User: A phenylalanine sits in a loop of my target, a polyketide cyclase/dehydrase, and a 64-residue minibinder is modelled against the site around it. What makes a design better here?

Target: MRDYTVSEQAIIPHPVRRVWEVISATHRYAEWVPTVLAVTDHHGTAEIGRTYRERNKSLGPLTTRSTWTVREIEALTRRVDTGVGFAPLQDLTNVFEFEPLTRGDGSESTLMTYAVRYRLGLGPLGPLVHRIVAAGLRADMTRAMDNLADVILAEGVRP

Starting binder: MTDAEFEARLVEILSPYFTPFMLDVVARGIRYLKGPSPETRARRARNKALREAFGEEYERARNR

Structure prediction before any mutation:
């Protein structure tokens, strides 16, 4: 059984408070996370110890359900959730980190780090399977961060 | 063996051990490993350019 981390960064062209607002609203994940069809059994804004459930897009006509628990919150800086329902991955953990960036004109952006940690066994096949899984997760994570930027942009049109 | 045949066979072998979601992740991973899409390449180039444009501010943010 080995530990793995898959990490991507993006600069989101919005202030950290706006990014944090959307990330904290776990019920909104279906708006920007490409693999989430719906969020159920949520409690609105993320709170340590609270859970939310996802119905996840899956191979072919199937869907998968997963459950996430909010483990850490540092306002405007960091969120950590743990998930179940993703066999064969164990100890699946999402880590979101945020740092404000300011442009020369005073406008603000956010450096977002999206990391996924997990354990995987599978004996000698583990490293190969990890390489394939990591590639799929990277594709999902980068698309999610692009979508997140778009969701915030759409809100910014409002007065 | 075609890429589609490889994907199908790998998915078949893994199916007793993987949730349907994780099988879909494997399928996307195989496709991504054939080469990043034009969209992905453009995204990487944009992020690199943004990091360079922020310069010292980006480096400070990373090290906090």
């Amino acid at each position: 059984m080995r530990d793995y981390t898959v990490s991507e960064q993006a600069i989101i062209p919005h202030p950290v408070r706006r990014v944090w607002e959307v990330i904290s609203a776990t019920h909104r994940y279906a708006e920007w996370v490409p693999t989430v069809l719906a969020v159920t059994d949520h409690h609105g804004t993320a709170e340590i110890g609270r859970t939310y459930r996802e119905r996840n897009k899956s191979l072919g006509p199937l869907t998968t359900r997963s459950t996430w628990t909010v483990r850490e919150i540092e306002a405007l800086t960091r969120r950590v959730d743990t998930g179940v329902g993703f066999a064969p991955l164990q100890d699946l953990t999402n880590v979101f980190e945020f740092e404000p960036l300011t442009r020369g004109d005073g406008s603000e952006s956010t450096l977002m780090t999206y990391a996924v940690r997990y354990r995987l066994g599978l004996g000698p096949l583990g490293p190969l399977v990890h390489r394939i899984v990591a590639a799929g997760l990277r594709a999902d994570m980068t698309r999610a961060m692009d979508n997140l930027a778009d969701v915030i942009l759409a809100e910014g049109v409002r007065p | 063996m075609t890429d589609a045949e490889f994907e199908a066979r790998l998915v078949e072998i893994l199916s007793p051990y993987f949730t349907p979601f994780m099988l879909d992740v494997v399928a996307r991973g195989i496709r991504y490993l054939k080469g990043p899409s034009p969209e992905t390449r453009a995204r990487r180039a944009r992020n690199k350019a943004l990091r360079e444009a922020f310069g010292e501010e980006y480096e400070r943010a990373r090290n906090r």

Advisor: That is target F86, which meets binder T19, F21 and M22. The binder's second helix also lies along the target helix bearing I132 and V133, while its third and fourth helices reach the target strands around I11 and L101. All structures and effects here come from computational prediction, not measurement.

User: Binder R43 lies against target T142 and forms a salt bridge with D146, while binder N47 only grazes target Q9, A10 and I11. Suppose R43I+N47Q is introduced. What happens to binding?

Advisor: It is predicted to improve, so this becomes the working design. I43 rests on target T142, R143 and D146, and Q47 meets target A10 and hydrogen-bonds to the I11 backbone. Glutamine's extra carbon plausibly brings its amide within reach of the strand, though either swap could account for the gain.

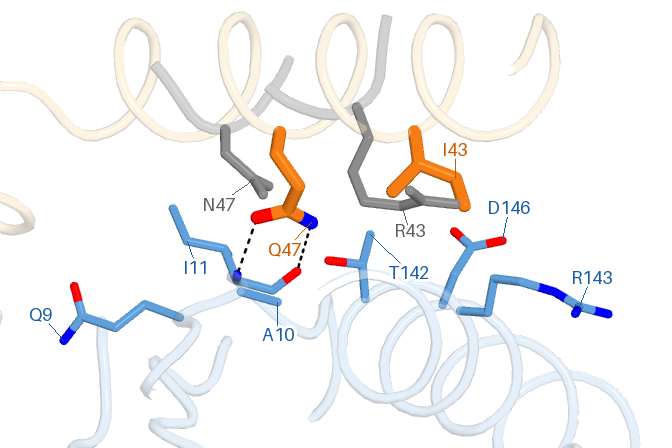
R43I+N47Q, with old side chains in gray, new ones in orange, and target Q9, A10, I11, T142, R143 and D146 in blue. The close-ups each come from a single predicted structure, whose polar contacts are dashed; the text counts only contacts that most of the models share.

User: Binder Y17 brushes target A87 and P88, and binder M22 nestles among target F86, A87, P88, L89 and V133. Is Y17R+M22R an improvement or a regression?

Advisor: A predicted regression. Neither arginine finds a lasting partner, the binder shifts, and its F18 loses its contacts. A charge in the greasy pocket around position 22 is a likely cause, although the swaps are not separated.

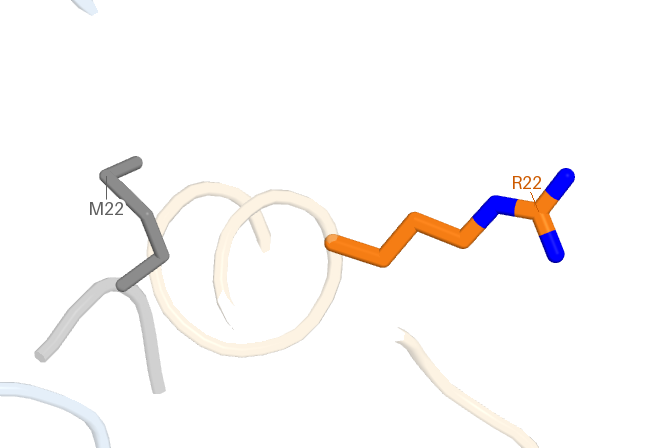
M22R, with the old binder laid onto the new pose.

User: Binder R44, in the third helix, has no stable contact with the target. True or false: R44F would outperform the working design.

Advisor: True, it is predicted to bind better, and it is kept. F44 only skims target T142, which hardly explains the gain. The effect may be indirect, since binder R28 now leans on target D140 and binder E57 hydrogen-bonds to the backbone of target T102.

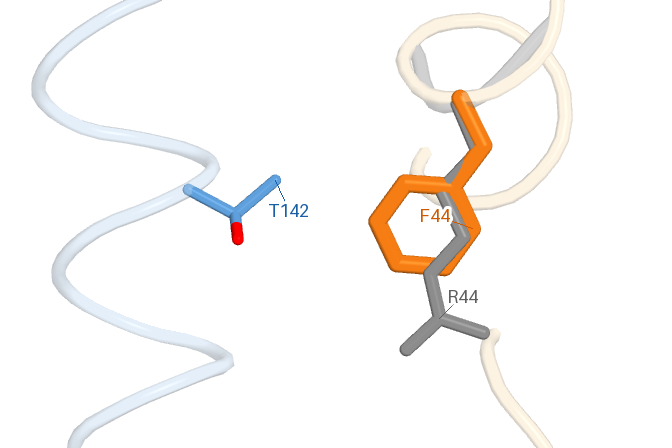
R44F beside target T142.

User: Binder F54 lies against target I11, L101, T102, R103 and S109. What if it is swapped, as F54S?

Advisor: Little change is expected, and F54 stays. Serine keeps only faint contact with target I11, L101 and R103, while binder L50 picks up target P13. The phenyl ring apparently contributes less than its many neighbors suggest.

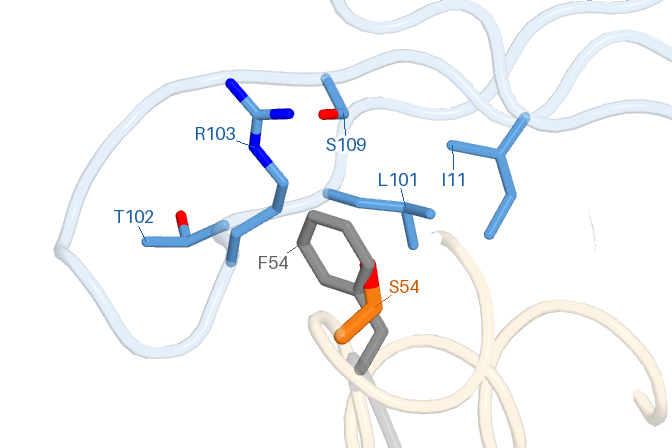
F54S among target I11, L101, T102, R103 and S109.

User: Binder M22 touches target F86, L89 and V133, and binder Q47 holds target A10 and I11, with its backbone hydrogen bond. Is M22W+Q47A a step forward or back?

Advisor: A large step back in predicted binding. W22 keeps those neighbors, adds target L92 and L137, and hydrogen-bonds to the F86 backbone, but A47 lets go of the strand. The lost glutamine bond, the bulk of tryptophan or both may outweigh the added contacts.

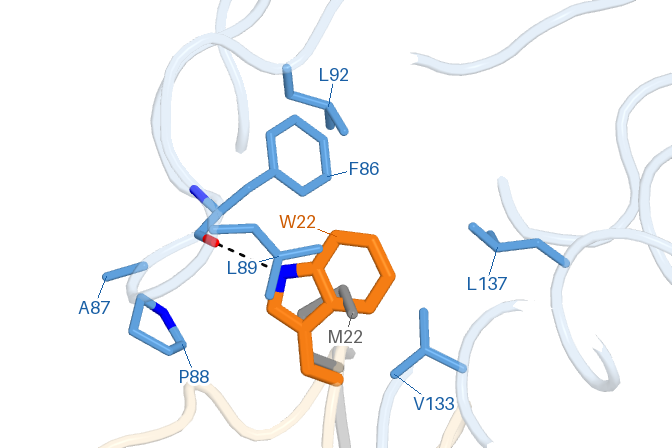
M22W among target F86, L89, L92, V133 and L137.

User: In the second helix, binder V25 sits on target V133, G136 and L137, and binder G29 lightly meets target I132, A135 and G136. True or false: V25R+G29L would beat the working design.

Advisor: False, it is predicted to bind far worse. R25 keeps target V133 and pairs with D140, and L29 meets target I132, but binder F18 comes off its patch. Target A135 and G136 let a helix approach closely, so larger side chains here probably wedge the binder away.

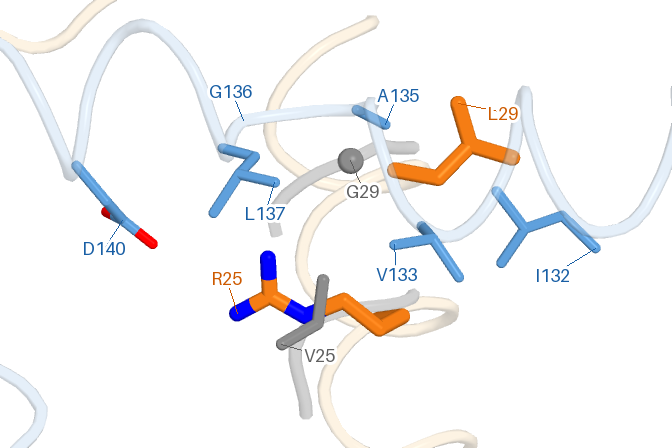
V25R+G29L opposite target I132, V133, A135, G136, L137 and D140.

User: Binder V11 just reaches target L59, and binder I30 just reaches target I132. Suppose the candidate is V11S+I30L. How does binding respond?

Advisor: Hardly at all in the prediction, so neither swap is adopted. S11 remains at the fringe of target L59, and L30 settles against target I132. That extra hydrophobic contact seems to add little, unless the serine offsets it.

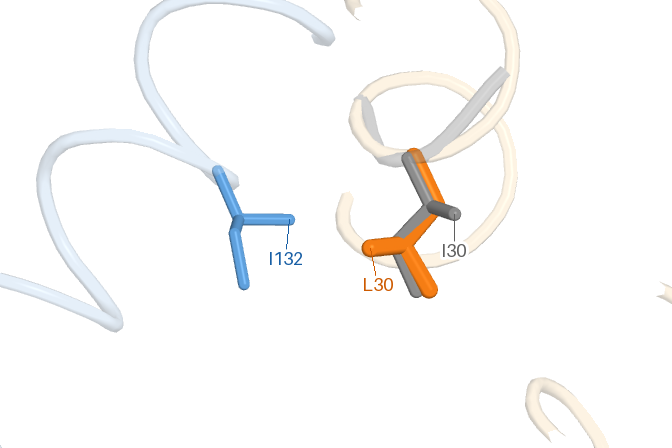
I30L beside target I132.

User: Binder L33 rests on target I132 and A135. Is L33E an improvement or a regression?

Advisor: Neither; its computed binding is on par, and L33 stays. E33 keeps target A135 and forms a salt bridge with R131, which may repay the lost hydrophobic contact with I132.

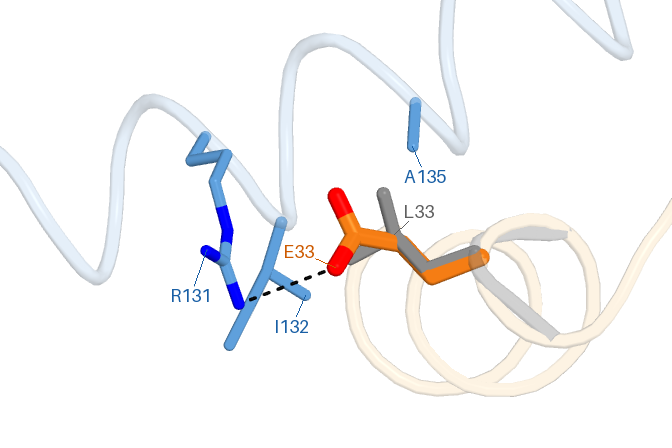
L33E with target R131, I132 and A135.

User: Binder Q47 lies along target A10 and I11 and bonds to the I11 backbone. True or false: Q47Y would bind better.

Advisor: False, it is expected to fall far short. Y47 still touches target A10, but its hydrogen bond goes to the backbone of target D146. This single swap suggests that glutamine's link to the strand matters, and that a bond elsewhere does not replace it.

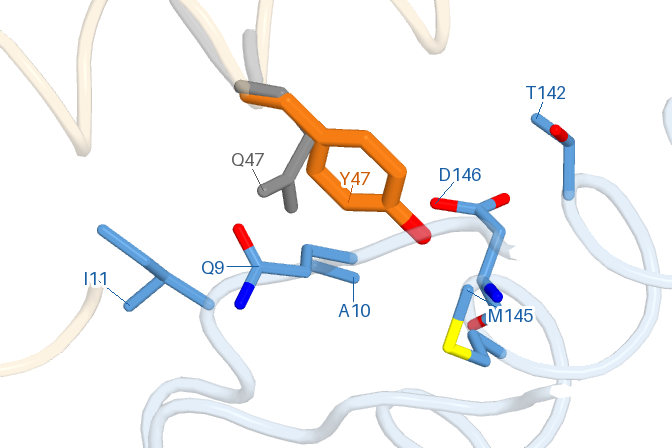
Q47Y with target Q9, A10, I11, T142, M145 and D146.

User: Binder Y32 covers target A135 and A139, and binder R51 leans on target I11. What would Y32I+R51V do to binding?

Advisor: It is predicted to weaken sharply. I32 keeps both alanines and V51 meets target Q9, A10, I11 and L111, yet binder I43, F54 and E57 lose target T102's neighborhood or the helix: T142, T102 and L101, respectively. Both new residues are beta-branched, which helices tend to disfavor, so either may disturb the fit.

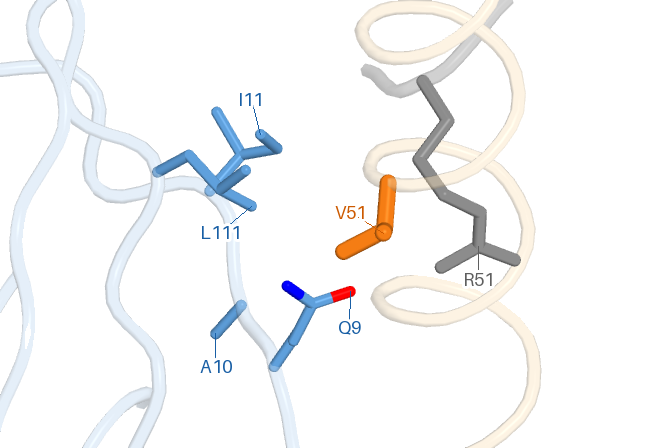
R51V against target Q9, A10, I11 and L111.

User: Binder F21 touches target T35, N56, T64 and F86, and its backbone hydrogen-bonds to S58 and T64. Is F21Q a gain or a loss?

Advisor: Neither, as modelled, and F21 remains. Q21 still lies against target N56, T64 and F86, without those hydrogen bonds. An aromatic ring appears dispensable here.

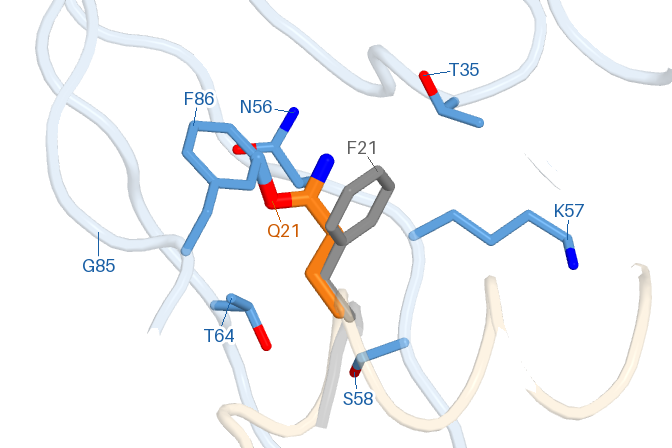
F21Q among target T35, N56, S58, T64 and F86.

User: Binder L10 grazes target I132, and binder F54 sits among target I11, L101, T102, R103 and S109. True or false: L10V+F54Y would outperform the working design.

Advisor: True, predicted binding improves, and both swaps carry forward. V10 has no lasting target contact. Y54 gives up target I11, keeps the other neighbors and hydrogen-bonds to S109. The new hydroxyl is a plausible reason, but no candidate isolates it.

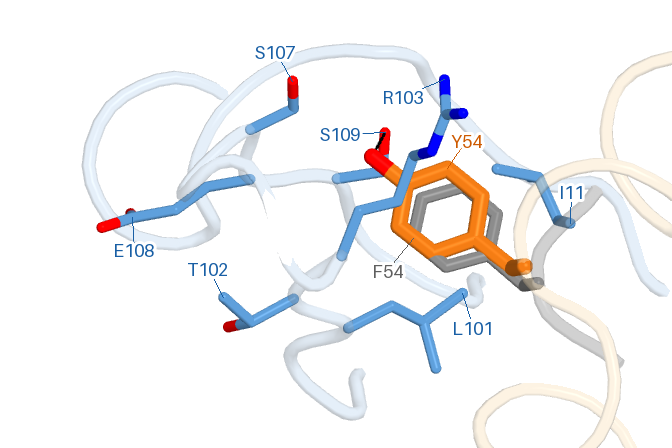
F54Y with target I11, L101, T102, R103 and S109.

User: Binder I43 rests on target T142, R143 and D146, and binder Y54 has the contacts just described. Suppose I43S+Y54I goes in. What happens?

Advisor: Binding is expected to weaken. S43 hydrogen-bonds to target D146 but loses the packing, and I54 touches only target I11 and R103. Since serine at 54 is on par with phenylalanine, the cost may lie in the missing tyrosine hydroxyl or the smaller residue at 43.

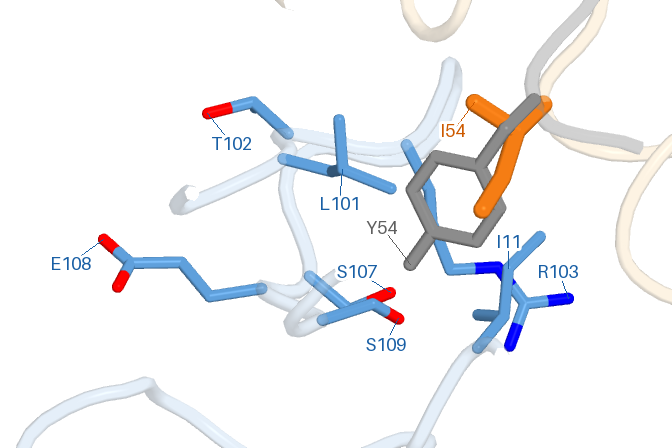
Y54I with target I11, L101, T102, R103 and S109.

User: Binder T19 meets target F86 and A87, bonding backbone to backbone with A87, and binder R64 pairs with target E99. Is T19H+R64K an improvement or a regression?

Advisor: Neither; the predictions put it level, and the working design stands. H19 touches target T64, G85 and A87 and keeps the backbone bond, while K64 keeps the salt bridge. Preserving both polar links probably explains the tie.

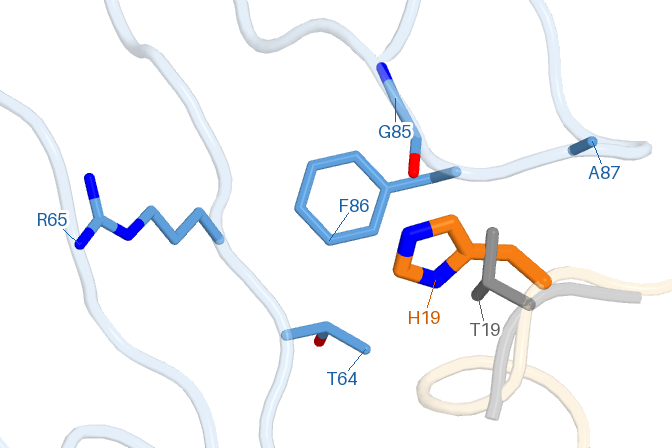
T19H near target T64, R65, G85, F86 and A87.

User: Binder M22 is tucked among target F86, P88, L89 and V133. True or false: M22F would come out ahead.

Advisor: False, it is predicted to underperform. F22 touches target P88, L89, V129 and V133 but loses F86, and binder F18 loses target V129. The pocket seems to suit a flexible methionine better than a rigid ring, consistent with the tryptophan candidate.

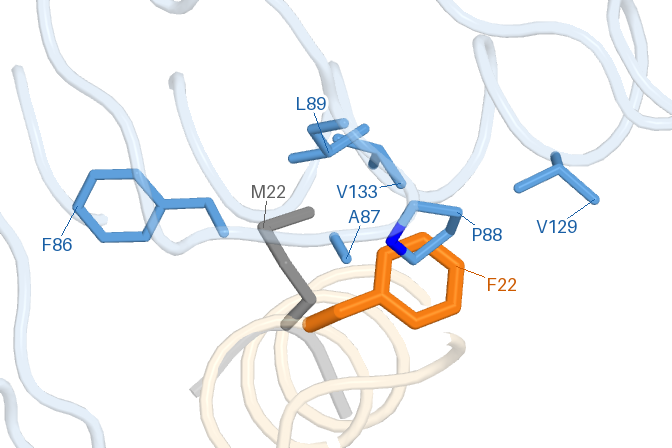
M22F among target F86, P88, L89, V129 and V133.

User: Binder D24 forms a salt bridge with target K57 and lies against S58 and L59. What would happen with D24A?

Advisor: Predicted binding scarcely moves, so D24 stays. Alanine keeps target S58 and L59. The salt bridge goes, but so does a close approach between the positive charges of binder R28 and target K57, and the two may cancel.

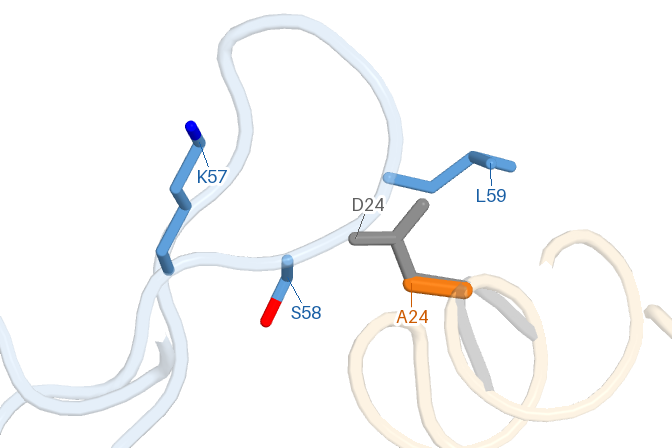
D24A beside target K57, S58 and L59.

User: Binder F18, in a loop, lies on target P88, L122 and V129, while binder R62 skims target Q9 and L111. Is F18E+R62V better or worse?

Advisor: Far worse, by prediction. E18 finds no stable partner, V62 remains marginal, and binder T19 and P20 lose their backbone bonds to target A87 and L59. The likelier cause is a carboxylate facing a hydrophobic patch, though R62V may contribute.

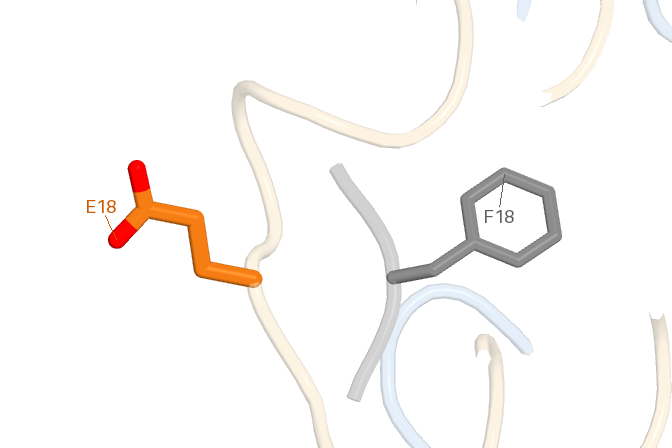
F18E, with the old binder laid onto the new pose.

User: Binder D24 engages target K57, S58 and L59, and binder L33 covers target I132 and A135. True or false: D24L+L33S would outperform the working design.

Advisor: False, its modelled binding is much weaker. L24 keeps target S58 and L59 without the salt bridge, S33 loses touch with the target, and binder F21 loses its bond to target S58. Because D24A and L33E are tolerated, serine may be too short at 33 or leucine awkward at 24.

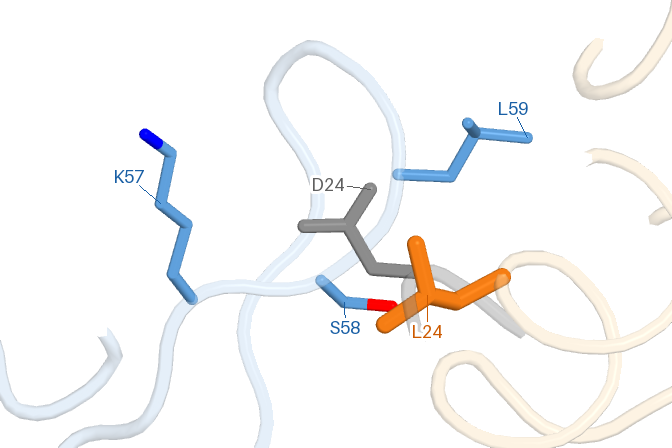
D24L beside target K57, S58 and L59.

User: Suppose that same aspartate, paired with target K57 and touching S58 and L59, is swapped alone, as D24N. What then?

Advisor: Little change is expected, and the swap is not kept. N24 holds target S58 and L59. As with alanine, losing the salt bridge may be balanced by less repulsion between binder R28 and target K57.

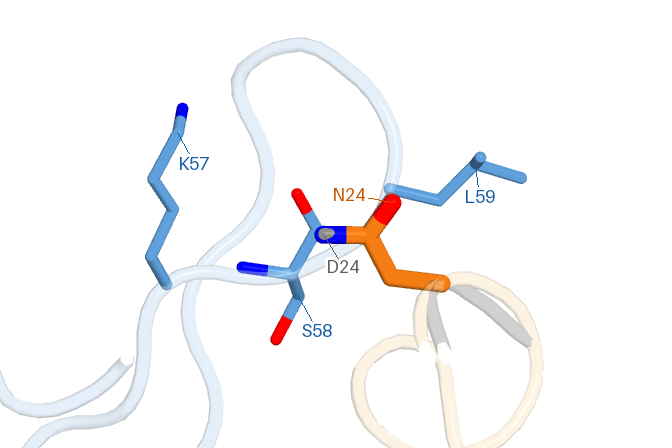
D24N beside target K57, S58 and L59.

User: Which design ranks best overall?

Advisor: The working design carrying L10V+R43I+R44F+N47Q+F54Y, which is predicted to bind far better than the start and has a confidently modelled interface.

Its sequence: MTDAEFEARVVEILSPYFTPFMLDVVARGIRYLKGPSPETRAIFARQKALREAYGEEYERARNR

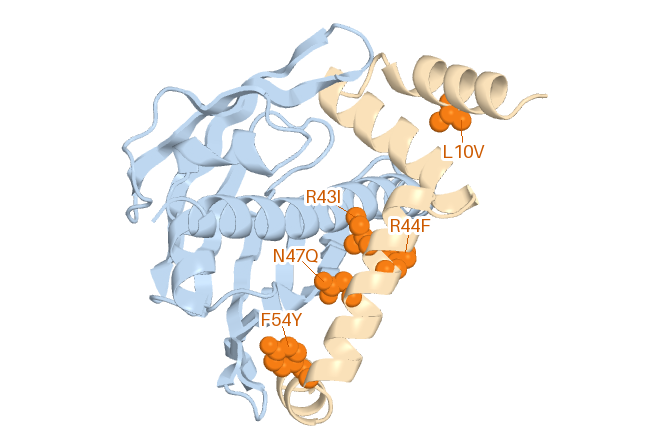
The whole final complex, with the target in pale blue, the binder in pale orange and side chains that differ from the start as orange spheres.

User: So what does this target want from a binder?

Advisor: The predictions favor a hydrophobic anchor near the target's F86 loop, with phenylalanine at binder position 18 and flexible methionine at 22. Along the target helix they favor compact binder residues at 25 and 29, and enough length at 33 to reach the surface, as leucine or glutamate does. At the strands they favor binder Q47, bonded to the backbone of target I11. Binder I43, F44 and Y54 accompany gains, and Y32 and R51 are best retained. Of these preferences, only those at 22, 44 and 47 rest on single swaps that change the outcome.

Binder positions 19, 21 and 64 accept the alternatives tried, and 24 accepts alanine or asparagine. The predictions argue against charges in the hydrophobic anchor, rings at 22 or 47, and bulk opposite target G136, even when such swaps bring new contacts.